Biochemist: The target is the retrovirus-related Pol polyprotein from a transposon of Nosema granulosis, possibly just one domain of it.

Target sequence: MRINPKKIQYCQKEVKFLNVTFNGQEITPSEIKQNEALDFPKPQCVSDVRKFLGLTGWFRNFIKNYSTHTINLTDSLRGKGDRWNWTSEIDKEFGKLKDILRSLGKLRIVDYDKVFLLRTDASNVGMGAVLMQKNEENVWAPVQWASKKFTPTETRYGISEKEMYAVFWGIKRFKYELRGRKFRVETDHRALAEI

Starting minibinder: MSDDKPRIVSVDVDFDIDPDDDDEEIAAFALSVYIEMDLPFLTDEERERAERLLRESRATGFKPMLEKLKEFFEELLNR

The two are predicted to dock like this:
């Protein structure tokens, strides 16, 4: 007894069509976050700085020494209310962080005919997942990101439990992208560093 | 010896994910993937048990094996 291949093709065509956006390019949630950060106007208050740090923090795992690149922006949050000001050091840091974000692997059109790599990690407080595909240079490059903080109950899990939960959550978060195809899972296996 | 770089473990998945699978199906699948990632770090006896469990899961289906997969994972946590 055979499964109806026409149904499978129709469903895949519909999903690809629904994901196609302007000019035949597909725009993903991680691309929306990246563009939001790049288009972020110069902060005029502490709340604006906090929002910008939240947006750029989404990409922390792809920015070497992220905390160093945000030190002056972060320090500006500690000022007294009326004392907050936008210094030249903060302005330079803001511009440089945008330059770093712009230079991260360019936002990519998802190719549903290529293999996905799902990379997950877990920390004491939360978990992250990134969906990747090989670019034209045959190098894994990110196409979508996701992250979530652990609930208070989940925060009390051991390291291995958090790592396993991150794999579960990553697969669940990207199940529509991963359906019906082979993929690779890589994890940030921090439990092994303690042996 | 402090290493800031996380240790990356990689597993190839050759099973279909169905978006309509419930959380228990996905959880059983994720447990099997995580156990497979841990194989190189198990003792010979543990690895043999894990490989048998993973083969049974592929043959039977992941959701029916959820409780056995959980039990094995719990044993690994307590070693």
């Amino acid at each position: 007894m055979r499964i109806n291949p026409k149904k499978i093709q129709y469903c895949q065509k519909e999903v690809k069509f629904l994901n196609v956006t302007f000019n035949g390019q597909e725009i993903t949630p991680s691309e929306i976050k990246q563009n939001e950060a790049l288009d972020f106007p110069k902060p005029q208050c502490v709340s604006d700085v906090r929002k910008f740090l939240g947006l750029t923090g989404w990409f922390r795992n792809f920015i070497k020494n992220y905390s160093t690149h945000t030190i002056n922006l972060t320090d500006s949050l500690r000022g007294k209310g009326d004392r907050w000001n936008w210094t030249s050091e903060i302005d330079k840091e803001f511009g440089k962080l945008k330059d770093i974000l712009r230079s991260l692997g360019k936002l990519r059109i998802v190719d549903y005919d290529k293999v996905f790599l799902l990379r997950t990690d877990a920390s004491n407080v939360g978990m992250g997942a990134v969906l990747m595909q090989k670019n034209e240079e045959n190098v894994w490059a990110p196409v979508q990101w996701a992250s979530k903080k652990f609930t208070p109950t989940e925060t009390r899990y051991g390291i291995s439990e958090k790592e396993m939960y991150a794999v579960f959550w990553g697969i669940k978060r990207f199940k529509y992208e991963l359906r019906g195809r082979k993929f690779r899972v890589e994890t940030d296996h921090r439990a092994l560093a303690e042996i | 010896m402090s290493d800031d770089k996380p240790r990356i473990v990689s597993v190839d998945v050759d099973f279909d994910i169905d978006p309509d699978d419930d959380d228990e199906e996905i959880a059983a699948f994720a447990l099997s993937v995580y156990i497979e990632m841990d194989l190189p770090f198990l003792t010979d006896e543990e690895r043999e048990r894990a490989e048998r469990l993973l083969r049974e899961s592929r043959a039977t289906g992941f959701k029916p094996m959820l409780e056995k997969l959980k039990e094995f994972f719990e044993e690994l946590l307590n070693r």

Structural biologist: Every structure and every shift in binding we discuss is a computed prediction, with no measurement behind it.

Biochemist: With the starting binder as the reference, what do Ser10→Leu and Ile17→Tyr do?

Structural biologist: The calculation strongly disfavors them. In the reference, Ser10 on the binder's first strand lies against target Arg184 and Glu186, and Ile17, in a loop, touches target Phe183. The mutant has no reliable placement, so I can only suggest that leucine suits those charged neighbors poorly, or that tyrosine is too bulky.

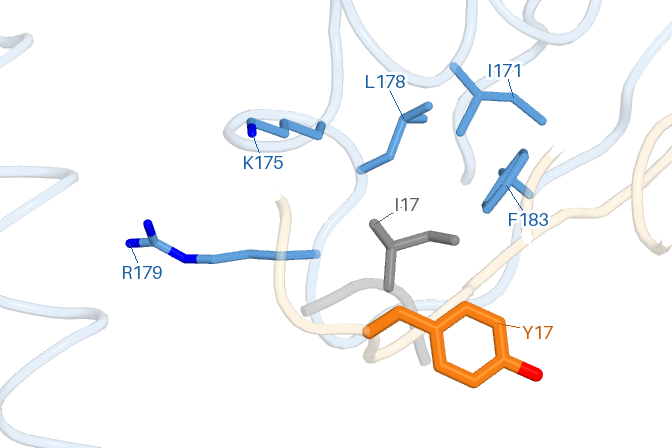
Ile17→Tyr is overlaid on the reference pose near Ile171, Lys175 and Phe183, with the old side chain gray, the new one orange and target residues blue. Here and below, any dashes link polar atoms that lie close in one sampled model; the text follows the consensus of the predictions, so the two can differ.

Biochemist: What about Asp12→Ser with Phe41→Asn?

Structural biologist: That mutant is much less likely to bind, by the model. The strand's Asp12 forms a salt bridge with target Arg184, which serine only grazes. On the first helix, Asn41 still meets target Leu192 and adds Ile195, but puts a polar amide against hydrocarbon. Either change could be costly.

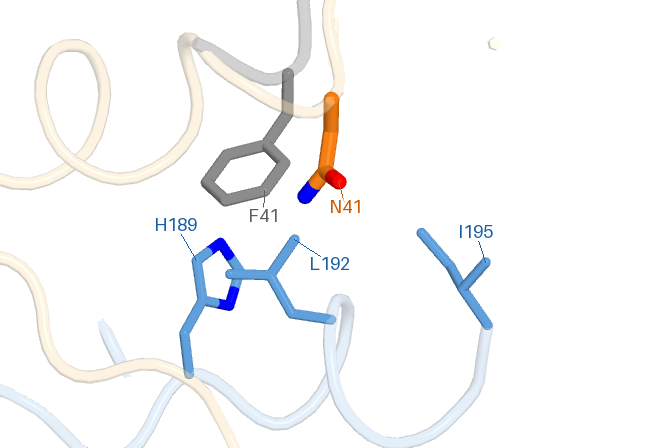
Phe41→Asn is shown with target His189, Leu192 and Ile195.

Biochemist: And Phe15→Trp, Ala30→Ile and Phe73→Tyr?

Structural biologist: They are heavily disfavored by the calculation. Trp15 reaches target Ile171, Phe183 and Val185, where phenylalanine had little contact, and Ile30 adds target Met164 to alanine's Val167 and Phe168. However, Tyr73 on the third helix trades target Glu161 for Leu192, and the binder's Pro19 loses its backbone hydrogen bond to target Lys175. The extra bulk may unseat the binder.

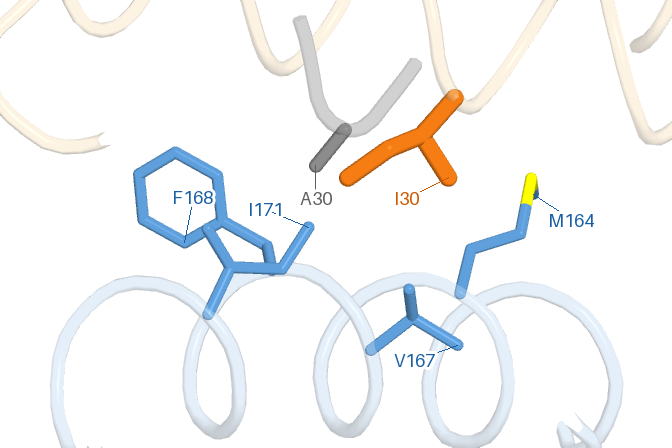
Ala30→Ile is shown with target Met164, Val167, Phe168 and Ile171.

Biochemist: Suppose we go smaller, with Val13→Ala, Asp23→Ser and Ala30→Gly.

Structural biologist: Binding becomes far less likely in the model, which finds no convincing arrangement. In the reference, Val13 rests on target Phe183, Asp23 forms a salt bridge with target Lys172, and Ala30 sits against target Val167 and Phe168. The changes remove nonpolar surface and a charge, and glycine may also loosen the helix.

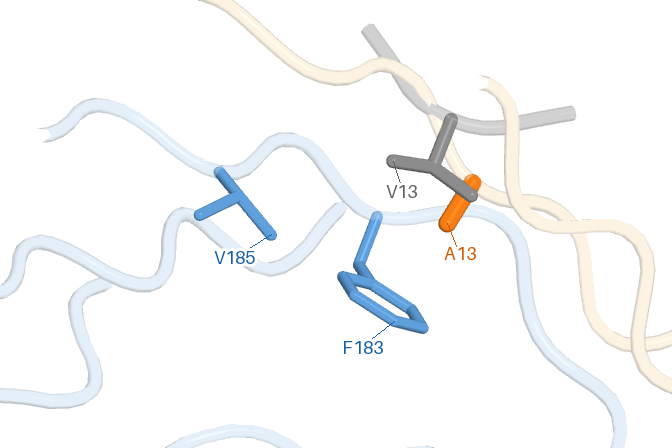
Val13→Ala is shown with target Phe183 and Val185.

Biochemist: How do Pro6→Tyr and Leu77→His fare?

Structural biologist: The calculation disfavors them. Tyr6, in the loop before the strand, keeps proline's contact with target Asp188. On the third helix, His77 leaves target Glu161 and hydrogen-bonds to the backbone of target Ala193. Meanwhile the binder's Leu31 loses target Met164, and Tyr34 loses its hydrogen bond to target Glu163, suggesting that the helices settle differently.

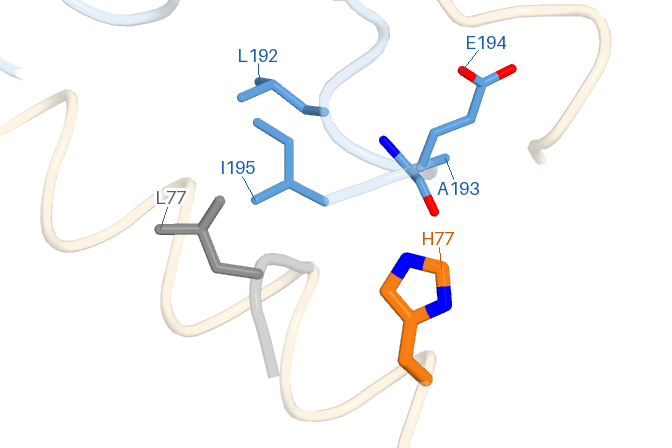
Leu77→His is shown near target Leu192, Ala193 and Ile195, with the old binder overlaid on the new pose.

Biochemist: What happens with Val9→Ile, Ala30→Leu and Phe41→Met?

Structural biologist: By the model, this mutant is far less likely to bind. Originally Val9 pairs its backbone with target Thr187 and touches His189, while Phe41 covers target Leu192. Leucine might crowd target Val167 and Phe168 where Ala30 fits, but without a trustworthy structure that remains a guess.

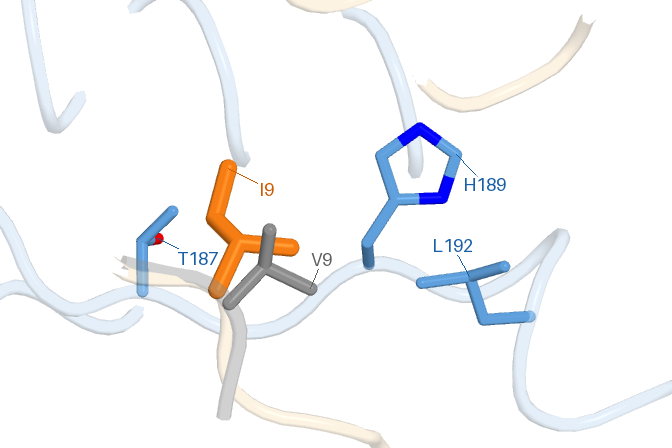
Val9→Ile is shown with target Thr187, His189 and Leu192.

Biochemist: And Ile17→Met with Asp23→Leu?

Structural biologist: The pair is strongly disfavored by the calculation, and its position on the target is uncertain. Leucine cannot reproduce Asp23's salt bridge to target Lys172, and methionine puts a more flexible chain where Ile17 meets target Phe183. I can't separate their effects.

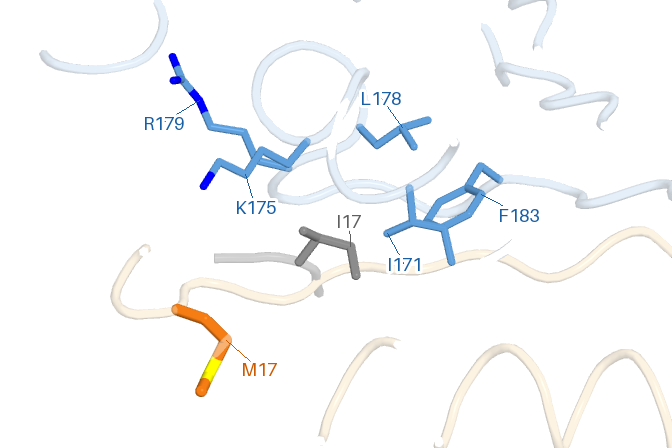
Ile17→Met is overlaid on the reference pose near target Ile171, Lys175 and Phe183.

Biochemist: What do Ala27→Leu and Val33→Ile do?

Structural biologist: The calculation favors them, and this mutant becomes the reference. Both lie on the first helix. Leu27 keeps alanine's contact with target Phe168 and extends to Met164, while Ile33 keeps target Val185 and adds Val167. The binder's Ile17 also gains a backbone hydrogen bond with target Gly180, although Phe29 loses target Ile171 and Phe183. The larger aliphatic chains plausibly fill spare room over a hydrophobic surface.

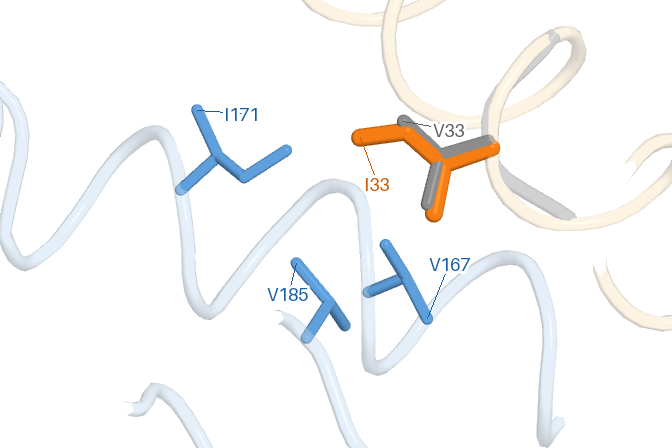
Val33→Ile is shown with target Val167, Ile171 and Val185.

Biochemist: From there, what about Asp16→Glu, Leu27→Ser and Leu31→Phe?

Structural biologist: The model makes binding much less likely and gives no dependable pose. In the reference, Asp16 in the loop touches target Gly180, and both leucines lie on target Met164. Serine would give up Leu27's nonpolar cover, including that of target Phe168, and phenylalanine may fit poorly nearby.

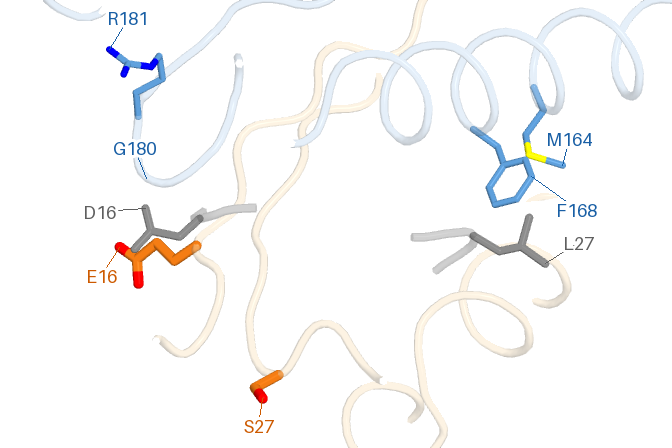
Leu27→Ser and Asp16→Glu are overlaid on the reference pose near target Met164, Phe168, Gly180 and Arg181.

Biochemist: How about Val13→Trp and Phe15→Tyr?

Structural biologist: These are disfavored by the calculation. Trp13 preserves the backbone pairing with target Phe183 but loses valine's packing against it. Tyr15, like phenylalanine, only brushes target Arg181 and Phe183, and the binder's Ile17 parts from target Ile171. Larger rings seem to add little here.

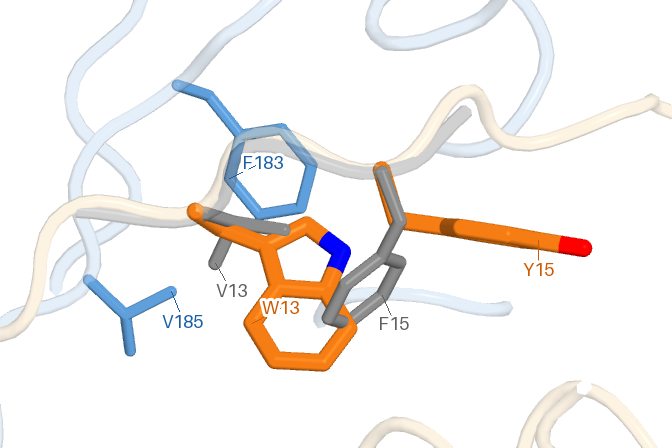
Val13→Trp and Phe15→Tyr are shown with target Phe183 and Val185.

Biochemist: And Ile33→Val, Phe41→Tyr and Phe73→Tyr?

Structural biologist: That combination is less likely to bind, by the model. Reverting to Val33 forfeits target Val167, Tyr41 scarcely reaches target Leu192, and the bond between the binder's Ile17 and target Gly180 disappears. Tyr73 gains hydrogen bonds with target Ser160 and the Glu161 backbone, but these apparently don't make up for the losses.

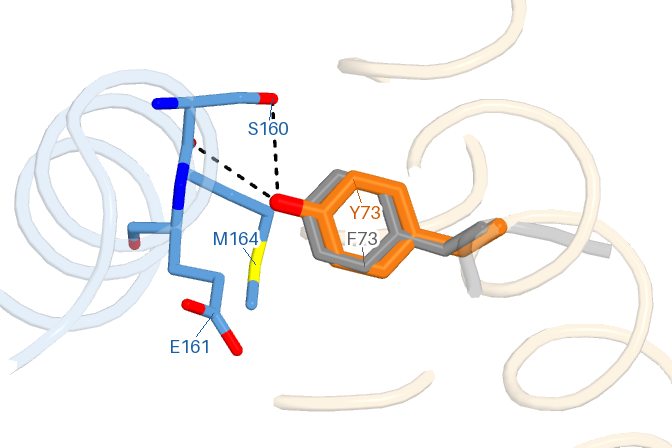
Phe73→Tyr is shown with target Ser160, Glu161 and Met164.

Biochemist: What comes of Val13→Ile, Leu31→Trp and Phe41→Leu?

Structural biologist: The calculation disfavors them by a wide margin. Each keeps its partner on the target, respectively Phe183, Met164 and Leu192, and Ile13 adds Val185. Elsewhere, the binder's Ile17 loses its bond to target Gly180, and Phe73 loses target Glu161. The contacts don't readily explain so large a drop.

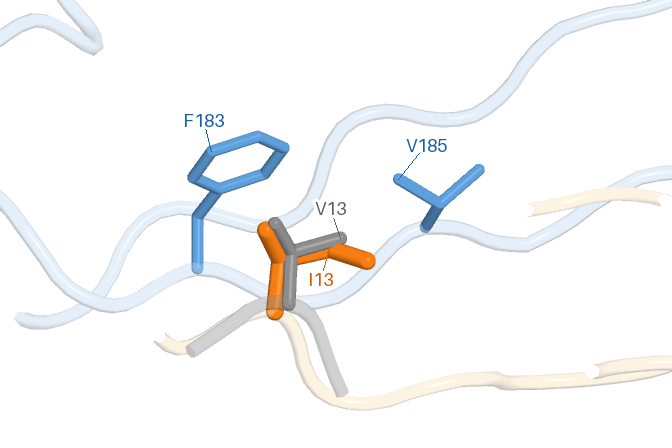
Val13→Ile is shown with target Phe183 and Val185.

Biochemist: What about Ile8→Thr, Asp38→Ala and Arg55→Glu?

Structural biologist: This mutant is more likely to bind, by the model, and becomes the reference. Thr8 keeps isoleucine's contact with target Glu186 and adds Thr187, offering a strand-friendly polar chain beside polar neighbors. Position 38 on the first helix hardly meets the target before or after, and position 55 on the second has no lasting contact. Yet the binder's Tyr34 and Met37 now reach target Leu192, and Phe41 reaches Ala193, although Tyr34 loses its hydrogen bond to target Glu163. Removing aspartate may ease that nonpolar packing, but no change is tested alone.

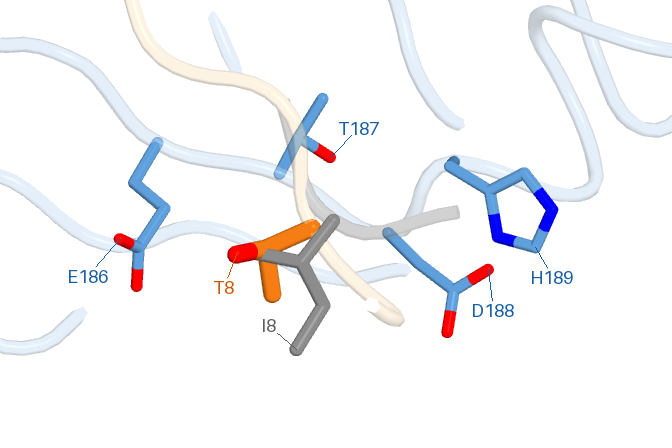
Ile8→Thr is shown with target Glu186, Thr187 and Asp188.

Biochemist: With those in place, what do Val13→Leu, Leu27→Pro and Phe73→Met do?

Structural biologist: They are sharply disfavored by the calculation. Leu13 retains target Phe183, but Pro27 loses target Met164 and may distort the helix, and Met73 loses target Glu161. The binder's Ile17 also comes away from target Ile171, Lys175 and Leu178, suggesting that the disturbance spreads into the loop.

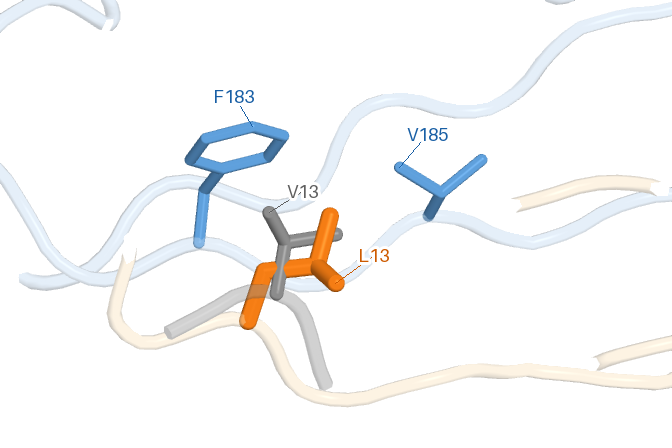
Val13→Leu is shown with target Phe183 and Val185.

Biochemist: And Arg7→Ala, Ala30→Lys and Arg79→Glu?

Structural biologist: The model finds binding far less likely, with no credible placement. In the reference, Arg7 bonds through its backbone to target His189, as alanine also could, and the terminal Arg79 hydrogen-bonds to the backbone of target Ile195. I suspect Lys30 most, since it would bring a long, charged chain against target Val167 and Phe168.

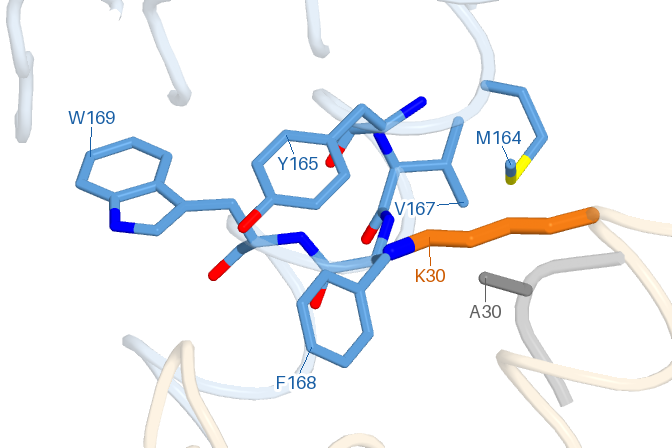
Ala30→Lys is overlaid on the reference pose near target Met164, Val167 and Phe168.

Biochemist: How do Lys5→Glu, Arg7→Glu and Thr60→Asn fare?

Structural biologist: The calculation is essentially indifferent, so the reference stays. Unlike lysine, Glu5 hydrogen-bonds to target His189, and Glu7 preserves arginine's backbone pairing with that residue. Position 60, on the second helix, remains clear of the target. Position 7 seems to contribute mainly through its backbone, and the added bonds bring no evident predicted gain.

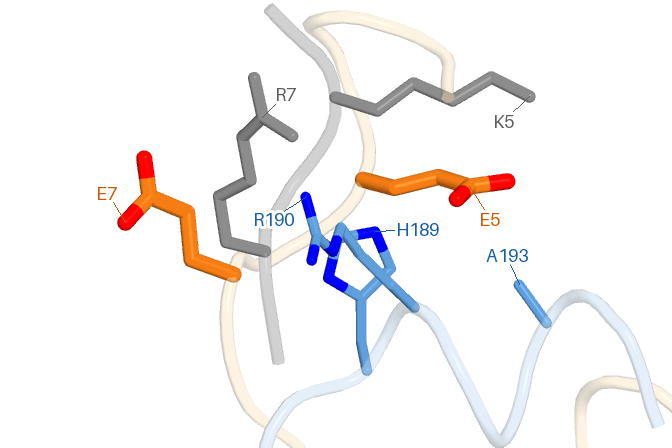
Arg7→Glu and Lys5→Glu are shown with target His189, Arg190 and Ala193.

Biochemist: What about Ile26→Ala with Phe73→Leu?

Structural biologist: By the model, that mutant is much less likely to bind. On the first helix, Ala26 keeps target Phe168 and Lys172 but no longer reaches Ile171. Leu73 only skims target Met164 and Ile195, where phenylalanine packs against both and Glu161. The binder's Ile17 again loses target Ile171, Lys175 and Leu178. Both smaller chains probably leave gaps.

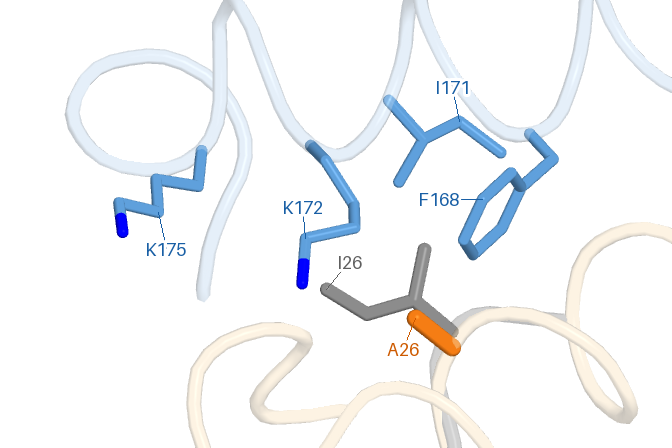
Ile26→Ala is shown with target Phe168, Ile171 and Lys172.

Biochemist: Which design comes out best overall?

Structural biologist: The one carrying Ile8→Thr, Ala27→Leu, Val33→Ile, Asp38→Ala and Arg55→Glu. The calculation strongly favors it over the start and is confident of its interface.

Final sequence: MSDDKPRTVSVDVDFDIDPDDDDEEILAFALSIYIEMALPFLTDEERERAERLLEESRATGFKPMLEKLKEFFEELLNR

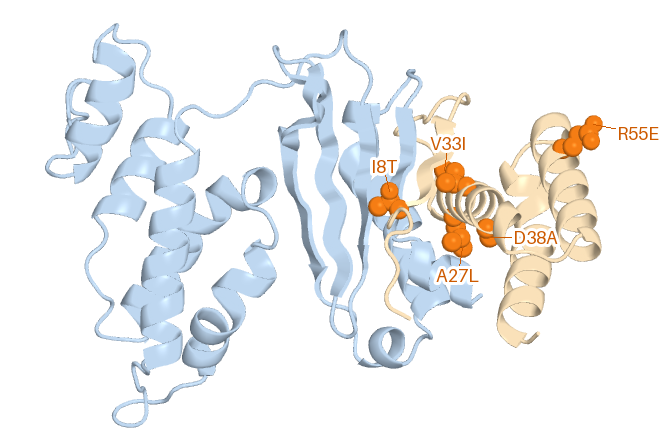
The final complex is shown with the target pale blue, the binder pale orange and the side chains that differ from the start as orange spheres.

Biochemist: So what does this target want from a binder?

Structural biologist: The predictions favor a strand whose backbone, at binder positions 7, 9, 11 and 13, pairs with target His189, Thr187, Val185 and Phe183. It carries threonine at 8, a compact valine at 13, and Asp12 opposite target Arg184. In the following loop, Ile17 nestles among target Ile171, Leu178 and Phe183.

They also favor a helix with aliphatic Ile26, Leu27, Leu31 and Ile33 over the target's Met164, Phe168, Ile171 and Val185, a small Ala30 among them, and acidic Asp23 facing target Lys172. The binder's Tyr34, Met37 and Phe41 cover target Leu192, while Phe73 spans target Met164 and Ile195.

Because the changes come in groups, the cautions are inferences. The predictions argue against replacing Ala30, Val13, Phe41 or Phe73, removing either salt bridge, shortening Ile26, or putting serine or proline at 27. They lean toward modest, well-fitted nonpolar additions, and extra bulk or hydrogen bonds alone do not ensure better predicted binding.